Improving a minibinder against a Hymenobacter DUF6985 protein

The target is a DUF6985 domain-containing protein from Hymenobacter, and the sequence used here may cover just one domain. Its binding site consists mostly of loops, where aromatic side chains lie among acidic ones.

Target sequence: MLNWKETLRFSEFEGLTATVLLDFLRRKEPVSISFGEYGDMTELTSEAEAATEILLQRLPDLEQIVASTAFEHYQNVSREFKRIYGEKVEIPFAADAAALLPFYQLQRIYLPEDSEEGRFGLGFECEWEIEHGFGIQFRNWKIVEVGGDAEAFSFYD

Starting binder sequence: MTIEELVERFAKEFERILKSKEKIDKDFLREFFEELMKYDKNKAEEIGKSILKELLEKYYPEKAEEMYNFFVRILLKAIHGYKKSQ

A model of the two together, with the target as the first chain:
């Protein structure tokens, strides 16, 4: 099994990234980790390394809050789509958070350039919002934003 | 100045940068997307994506998708910032 640091690579447009095989939300999939915003970070710092290690260690502890947050987001999007487009919208049906799990997948973890324990974003592909996805931003291990992709990678001080 | 004039000025300068293979300044893109939101927040995403797709496919066809995805994040962050400021 590759250590995630052994997969570190830099590209002009994706910036510094790694790939890690994660067992998360009943999926075992490769997930990308993006370091810094706009490709600004070219080398892994000790702070980013430490923040990543503790994040990966604690990520299983976040499964419940992520799953319930996803279901709440799904319900809000579904209600809005019904209001605008009526019953014809093709959105998957899920009665609860567990039933929703097959309809979204963690694709990317975002760490801000100013690395800090417990500050990161989770970006998901999902079937109820294909264009903008589903994203969650954490600060100090608490959710601070929920929405689409932009909410996962838009860090402000 | 009209939104059409803004878009034409940006597209001309972006095309010049792409044609000359100059380094693409992320602040140039961010500033345009921020201005676009001021002119027409409802169409900014559509307009920004259309320009990026057209010009990147024309001048960097082998890397267009990677570049597009990266620059769309700049666009989406500009939109997100506008919404937070409201």
């Amino acid at each position: 099994m590759l250590n995630w640091k052994e997969t570190l690579r830099f590209s002009e447009f994706e910036g510094l990234t790694a790939t890690v095989l994660l067992d998360f939300l009943r999926r075992k999939e490769p997930v990308s980790i993006s370091f810094g915003e706009y490709g600004d970070m070219t080398e892994l710092t000790s702070e980013a390394e430490a923040a990543t290690e503790i994040l990966l260690q604690r990520l299983p502890d976040l499964e419940q809050i992520v799953a319930s947050t996803a279901f709440e987001h799904y319900q809000n999007v579904s209600r809005e789509f019904k209001r605008i487009y009526g019953e014809k919208v093709e959105i998957p049906f899920a009665a609860d958070a567990a039933a929703l799990l097959p309809f979204y997948q963690l694709q990317r973890i975002y760490l801000p350039e100013d690395s800090e324990e417990g500050r990161f974003g989770l970006g998901f592909e999902c079937e109820w919002e294909i264009e903008h996805g589903f994203g969650i931003q954490f600060r100090n291990w608490k959710i601070v934003e929920v929405g689409g992709d932009a909410e996962a990678f838009s860090f402000y001080d | 100045m009209t939104i059409e004039e803004l878009v034409e000025r940006f597209a001309k300068e972006f095309e010049r940068i792409l044609k000359s293979k100059e380094k693409i300044d992320k602040d140039f893109l961010r500033e345009f997307f921020e201005e676009l939101m001021k002119y027409d927040k409802n169409k900014a995403e559509e307009i920004g994506k259309s320009i990026l797709k057209e010009l990147l496919e024309k001048y960097y066809p082998e890397k267009a998708e990677e570049m597009y995805n990266f620059f769309v994040r700049i666009l989406l962050k500009a939109i997100h910032g506008y919404k937070k400021s409201q």

The 86-residue binder meets the site mainly through helix 4, which runs from target Phe13 and Tyr38 to target Phe153 and Tyr156. Lysines in helices 2, 3 and 4 pair with target Glu37, Asp40, Glu131 and Glu145.

Nothing here has been measured, and all structures and effects on binding are computed predictions. Each variant is made from the best design so far, called the template, and compared with it. Substitutions are always in the binder, and target residues are labelled as such.

1. Leucine in place of Glu66, phenylalanine in place of His80 and arginine in place of Lys84 probably leave the binder holding the target far less tightly, as modelled. In the template, His80 hydrogen-bonds to target Glu145 and Tyr156, Lys84 pairs with that same glutamate, and Glu66 rests against target Phe13. The variant has no reliable modelled placement. Phenylalanine cannot make histidine's hydrogen bonds, which may contribute, but any of these helix 4 changes could be responsible.

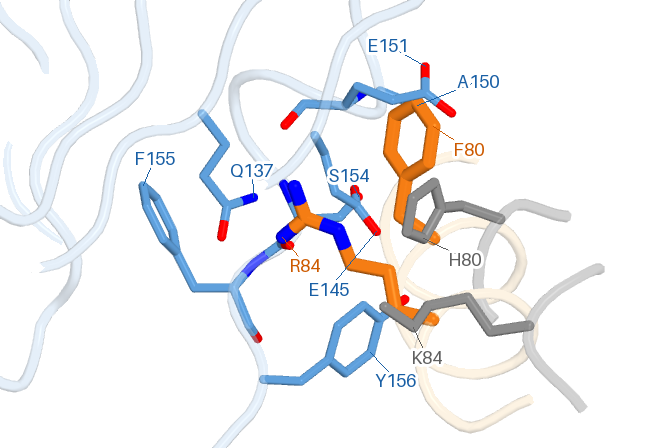
Phenylalanine in place of His80 and arginine in place of Lys84 are overlaid on the template's pose near target Glu145 and Tyr156, with old side chains gray, new ones orange and target residues blue. In every panel, a dashed line is a polar contact in that particular model; the text counts only contacts that most of the models share.

2. Introducing lysine in place of both Glu34 and His80 is predicted to lower binding. Position 34, in helix 2, makes no lasting target contact. Lys80 trades histidine's hydrogen bonds for salt bridges to target Glu145 and Glu151, while binder Lys77 loses contact with target Ser154. New charge pairs evidently do not guarantee a better design.

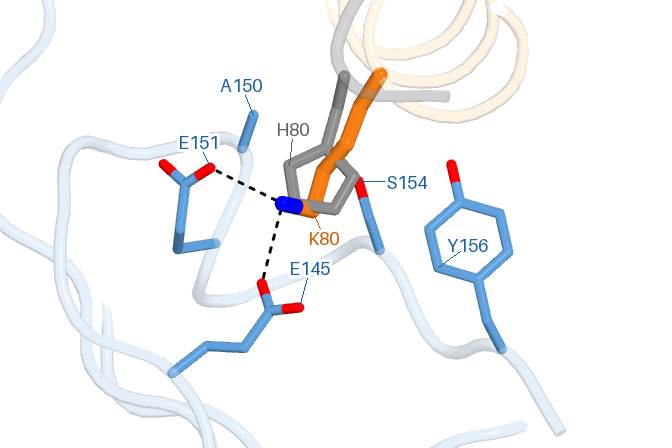
Lysine in place of His80 is shown with target Glu145, Glu151 and Tyr156.

3. All told, the variant with serine in place of Glu45, arginine in place of Lys49 and isoleucine in place of Gly81 is expected to bind far more weakly. In the template's helix 3, Glu45 hydrogen-bonds to target His132 but lies near the like charge of target Glu131, which pairs with Lys49. The backbone of Gly81 hydrogen-bonds to target Tyr156. A branched side chain might obstruct that close approach, though there is no dependable variant structure to check.

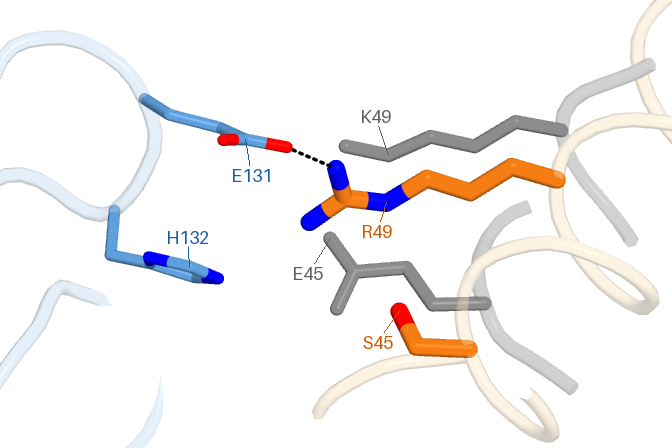
Serine in place of Glu45 and arginine in place of Lys49 appear beside target Glu131 and His132.

4. If you put glutamine in place of Phe70 and glutamate in place of Ile74, predicted binding goes down sharply. Both original helix 4 residues lie against target Tyr38, and Phe70 also meets target Phe13. The variant finds no convincing fit, plausibly because polar and charged groups are costly to bury against these rings.

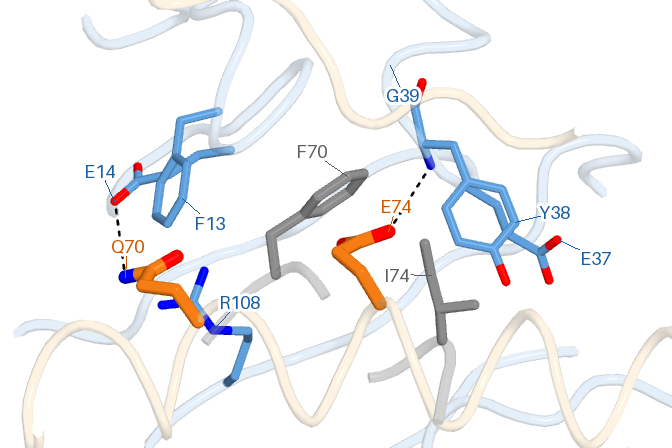
Glutamine in place of Phe70 and glutamate in place of Ile74 are shown with target Phe13 and Tyr38.

5. The variant with lysine in place of both Phe71 and His80 shows much poorer predicted binding. Its position on the target is uncertain. Phe71 normally touches target Phe13, and since Lys80 is accommodated in variant 2, putting a charge at this hydrophobic contact is the likelier cause.

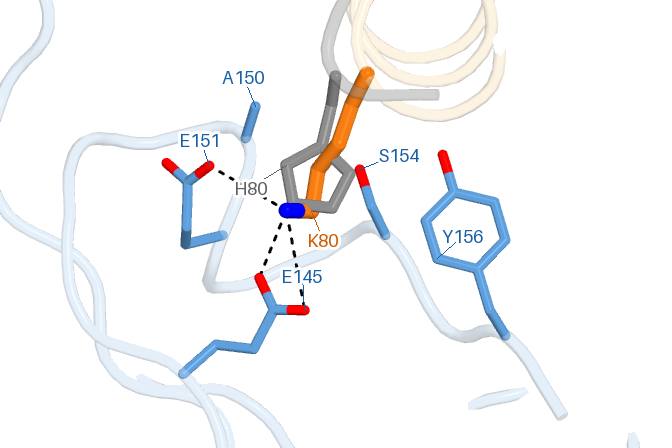
Lysine in place of His80 is drawn with target Glu145, Glu151 and Tyr156.

6. Lysine in place of Tyr39 and alanine in place of His80 probably leave the binder attached less tightly, according to the prediction. Position 39, in helix 2, has no stable target contact. Ala80 loses the hydrogen bonds and only grazes target Glu151, Ser154 and Tyr156, suggesting that a methyl group is too small for this spot.

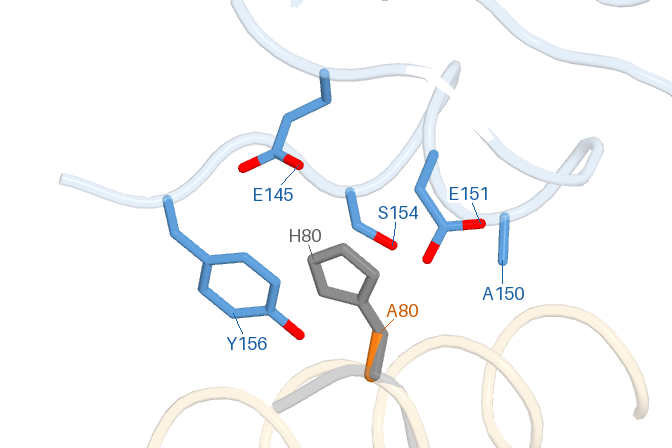
Alanine in place of His80 appears with target Glu151, Ser154 and Tyr156.

7. Introducing phenylalanine in place of Glu66, tryptophan in place of Arg73 and tyrosine in place of His80 is expected to lower binding greatly. The original residues touch target Phe13, Phe153 and Tyr156, respectively. Larger rings might seem to suit those aromatic partners, but no trustworthy complex emerges. Together they may crowd the face of helix 4.

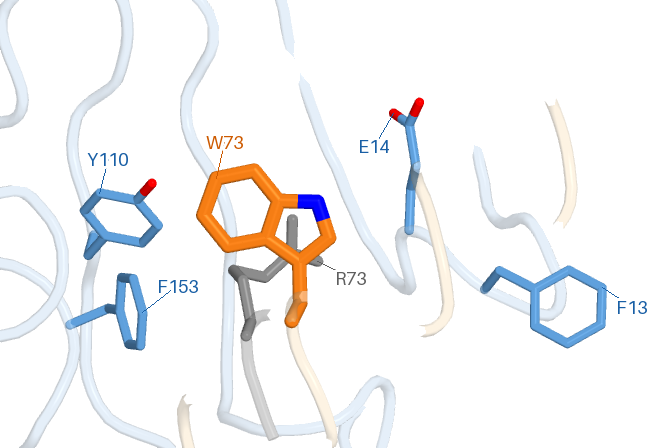
Tryptophan in place of Arg73 is overlaid on the template's pose near target Tyr110 and Phe153.

8. All told, the variant with tryptophan in place of Phe70 and arginine in place of Lys77 is predicted to bind more weakly. Trp70 keeps both aromatic partners and adds a hydrogen bond to the backbone of target Phe13. Arg77 hydrogen-bonds to target Tyr38, Phe155 and Tyr156, but lacks lysine's salt bridge to target Glu37. That loss, or the bulk at position 70, may outweigh the additions.

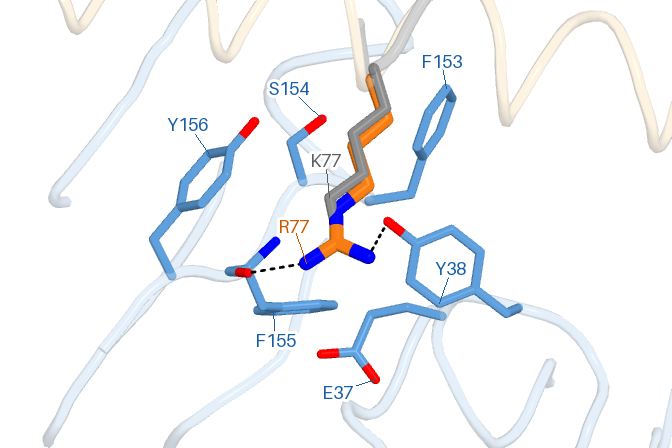
Arginine in place of Lys77 is shown with target Glu37, Tyr38, Phe155 and Tyr156.

9. If you put isoleucine in place of Leu6 and valine in place of Phe70, predicted binding goes up. Position 6, in helix 1, does not steadily touch the target. Val70 retains contact with target Phe13 and Tyr38, and both it and binder Glu66 now reach target Glu14, although Lys26 loses its hydrogen bond to the backbone of target Tyr38. A smaller hydrophobic side chain may let helix 4 settle better, but neither substitution is tested alone. Both carry forward into the new template.

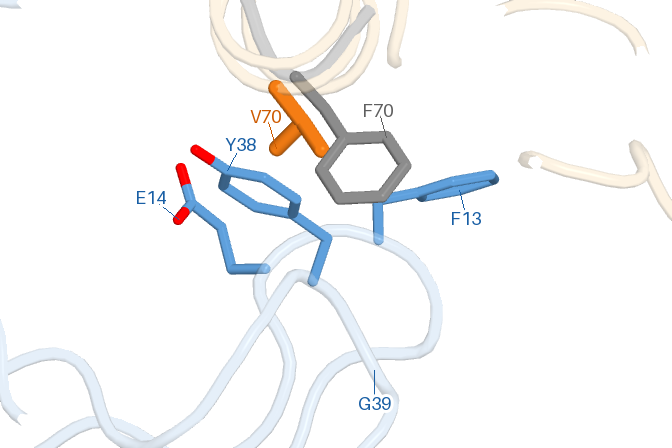
Valine in place of Phe70 appears with target Phe13, Glu14 and Tyr38.

10. The variant with leucine in place of Ile74 and asparagine in place of Lys77 shows far poorer computed binding. In the template, Ile74 meets target Tyr38, while Lys77 pairs with target Glu37 and lies along target Ser154 and Tyr156. The variant cannot be placed reliably. Asparagine lacks lysine's reach and charge, and leucine's different branching may also matter.

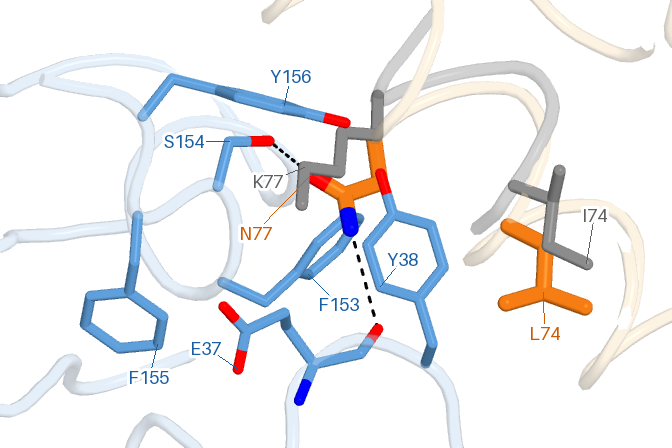
Leucine in place of Ile74 and asparagine in place of Lys77 are drawn with target Glu37, Tyr38 and Tyr156.

11. Glutamate in place of Lys43 and lysine in place of His80 probably leave the binder holding about as tightly, as modelled. Position 43, in helix 3, has no lasting target contact. Lys80 again exchanges hydrogen bonds for salt bridges, and the Lys77 backbone gains a hydrogen bond to target Tyr156. Binder Glu46 also comes near target Glu131, a repulsion that could offset any gain.

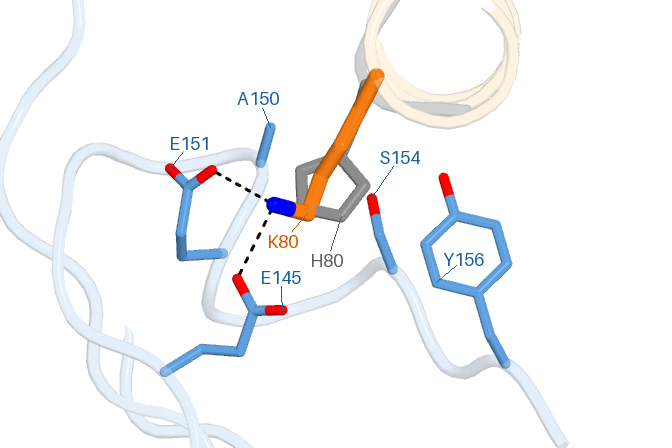
Lysine in place of His80 is shown beside target Glu145, Glu151 and Ser154.

12. Introducing lysine in place of Glu34, aspartate in place of Glu35 and lysine in place of His80 is predicted to leave binding about the same. Neither substituted helix 2 position steadily contacts the target, though nearby Arg30 gains a salt bridge to target Glu37. Lys80 and Lys77 make the same new bonds as in variant 11. The contacts do not explain why no benefit follows.

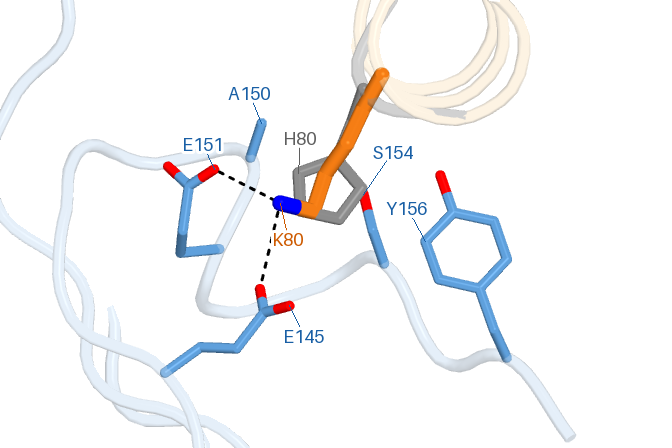
Lysine in place of His80 appears among target Glu145, Glu151 and Tyr156.

13. All told, the variant with tyrosine in place of Lys23, alanine in place of Lys26 and tyrosine in place of Lys84 is expected to bind much more weakly. Loop residue Lys23 has no regular target partner, but Lys26 in helix 2 pairs with target Asp40, and Lys84 with target Glu145. No well-defined complex is obtained, perhaps because this acidic site needs those positive charges.

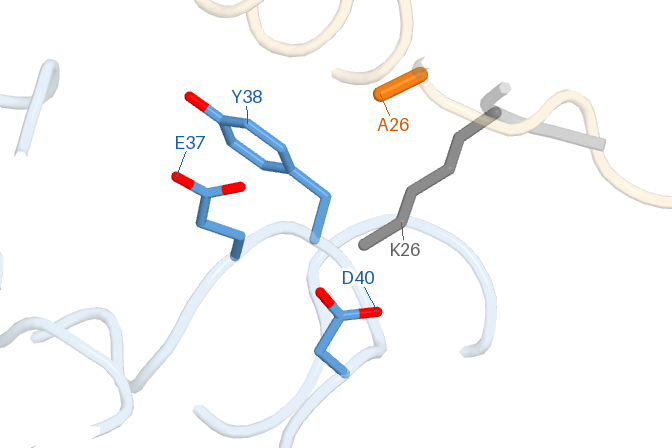
Alanine in place of Lys26 is overlaid on the template's pose near target Glu37, Tyr38 and Asp40.

14. If you put valine in place of Lys41, lysine in place of His80 and glutamine in place of Ser85, predicted binding goes up. Lys80 bridges target Glu145 and Glu151, Lys26 regains its hydrogen bond to the backbone of target Tyr38, and the Lys77 backbone bonds to target Tyr156. Val41 in helix 3 and Gln85 in helix 4 make no persistent target contact, yet they may help indirectly, since earlier Lys80 variants bring no gain. All three substitutions enter the template.

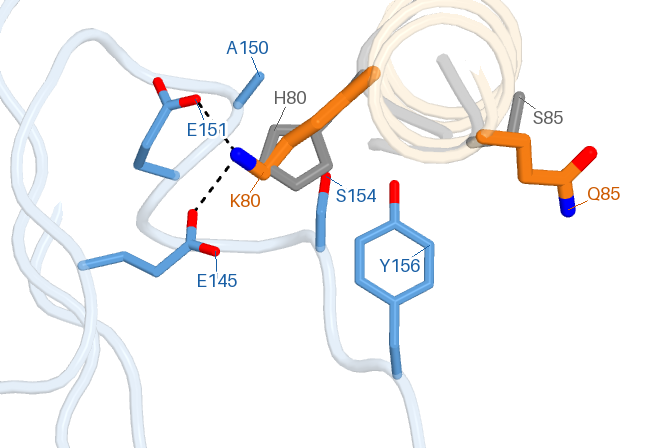
Lysine in place of His80 and glutamine in place of Ser85 are shown with target Glu145, Glu151 and Tyr156.

15. The variant with asparagine in place of Ser20, glutamate in place of Tyr68 and phenylalanine in place of Val70 shows much poorer predicted binding. Position 70 loses touch with target Glu14, binder Ile24 and Phe71 lose contacts with target Tyr38, and Lys26 no longer pairs with target Glu37. This fits a preference for valine at 70. However, positions 20 and 68, which have no steady target partners, could act through the fold of helices 1 and 4.

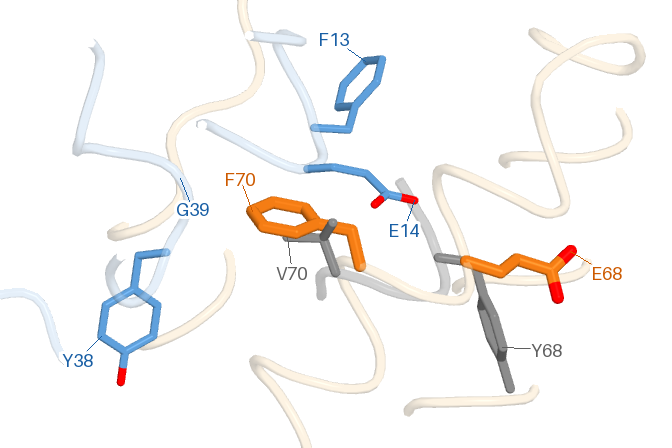
Phenylalanine in place of Val70 and glutamate in place of Tyr68 appear with target Phe13, Glu14 and Tyr38.

16. Lysine in place of each of Glu13, Glu34 and Tyr39 probably loosens the binder's modelled hold. None of these positions in helices 1 and 2 consistently touches the target, but Lys26 loses its salt bridge to target Glu37. Simply adding positive charge does not appear to help against this acidic site.

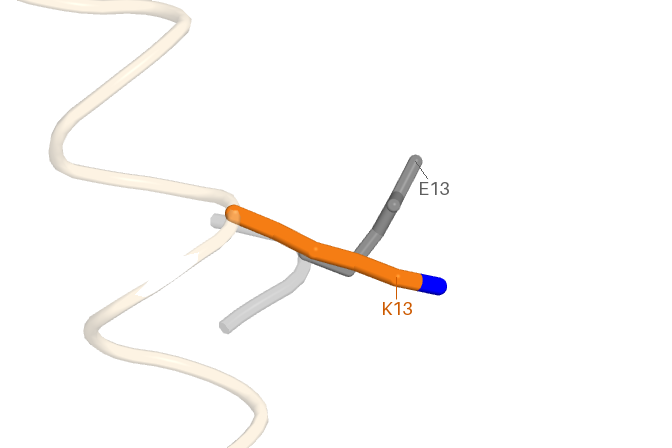
Lysine in place of binder Glu13 is shown, with no target residue near enough to draw.

17. Introducing lysine in place of Glu13 and glutamate in place of Lys43 is predicted to lower binding greatly. Neither original residue has a stable target contact, and the variant has no dependable placement, so the contacts leave this result unexplained.

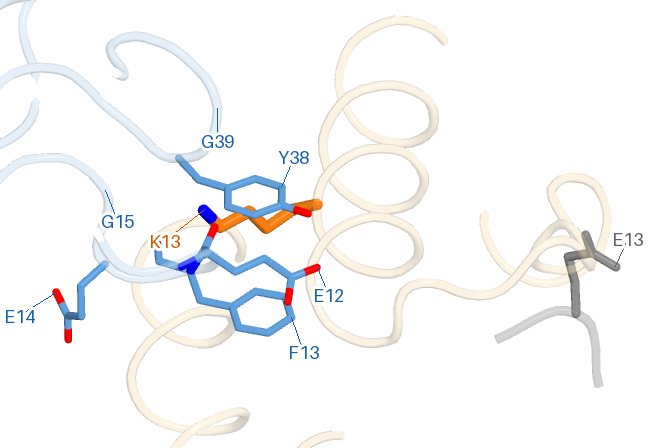
Lysine in place of binder Glu13 is overlaid on the template's pose with target Glu12, Phe13, Glu14 and Tyr38.

The best design is variant 14, which is predicted to bind far better than the starting binder. It carries isoleucine in place of Leu6, valine in place of Lys41 and of Phe70, lysine in place of His80 and glutamine in place of Ser85.

Final binder sequence: MTIEEIVERFAKEFERILKSKEKIDKDFLREFFEELMKYDVNKAEEIGKSILKELLEKYYPEKAEEMYNVFVRILLKAIKGYKKQQ

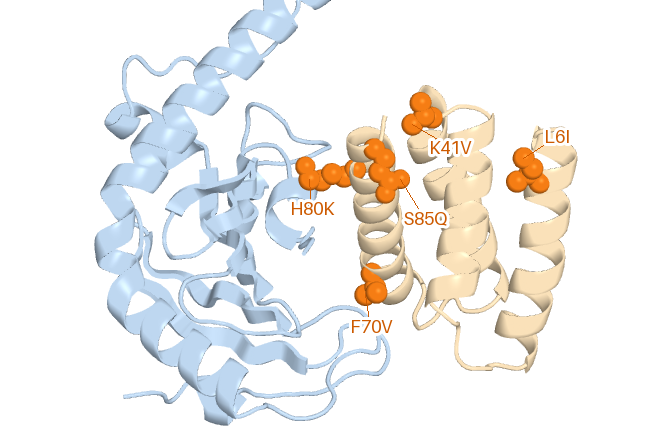
The final complex shows the target in pale blue and the binder in pale orange, with side chains that differ from the start as orange spheres.

The predictions favor a helix 4 that covers target Phe13 and Tyr38 with hydrophobic side chains: Met67, a compact Val70, Phe71 and Ile74. Farther along, Arg73 and Leu76 lie against target Phe153, and the small Gly81 sits close to target Tyr156.

Around these contacts, they favor long, positive side chains that reach particular acids. Lys26 pairs with target Glu37 and Asp40, Lys49 with target Glu131, Arg73 with target Glu14, Lys77 with target Glu37, and Lys84 with target Glu145. Position 80 accepts histidine or lysine, both of which can make polar bonds to target Glu145.

They disfavor variants that put charge into the hydrophobic patch, add bulky rings along helix 4, shrink position 80 to alanine or replace the paired lysines. Charge reversals outside the interface also deserve caution. Because every variant combines substitutions, each of these preferences is an inference from changes made together.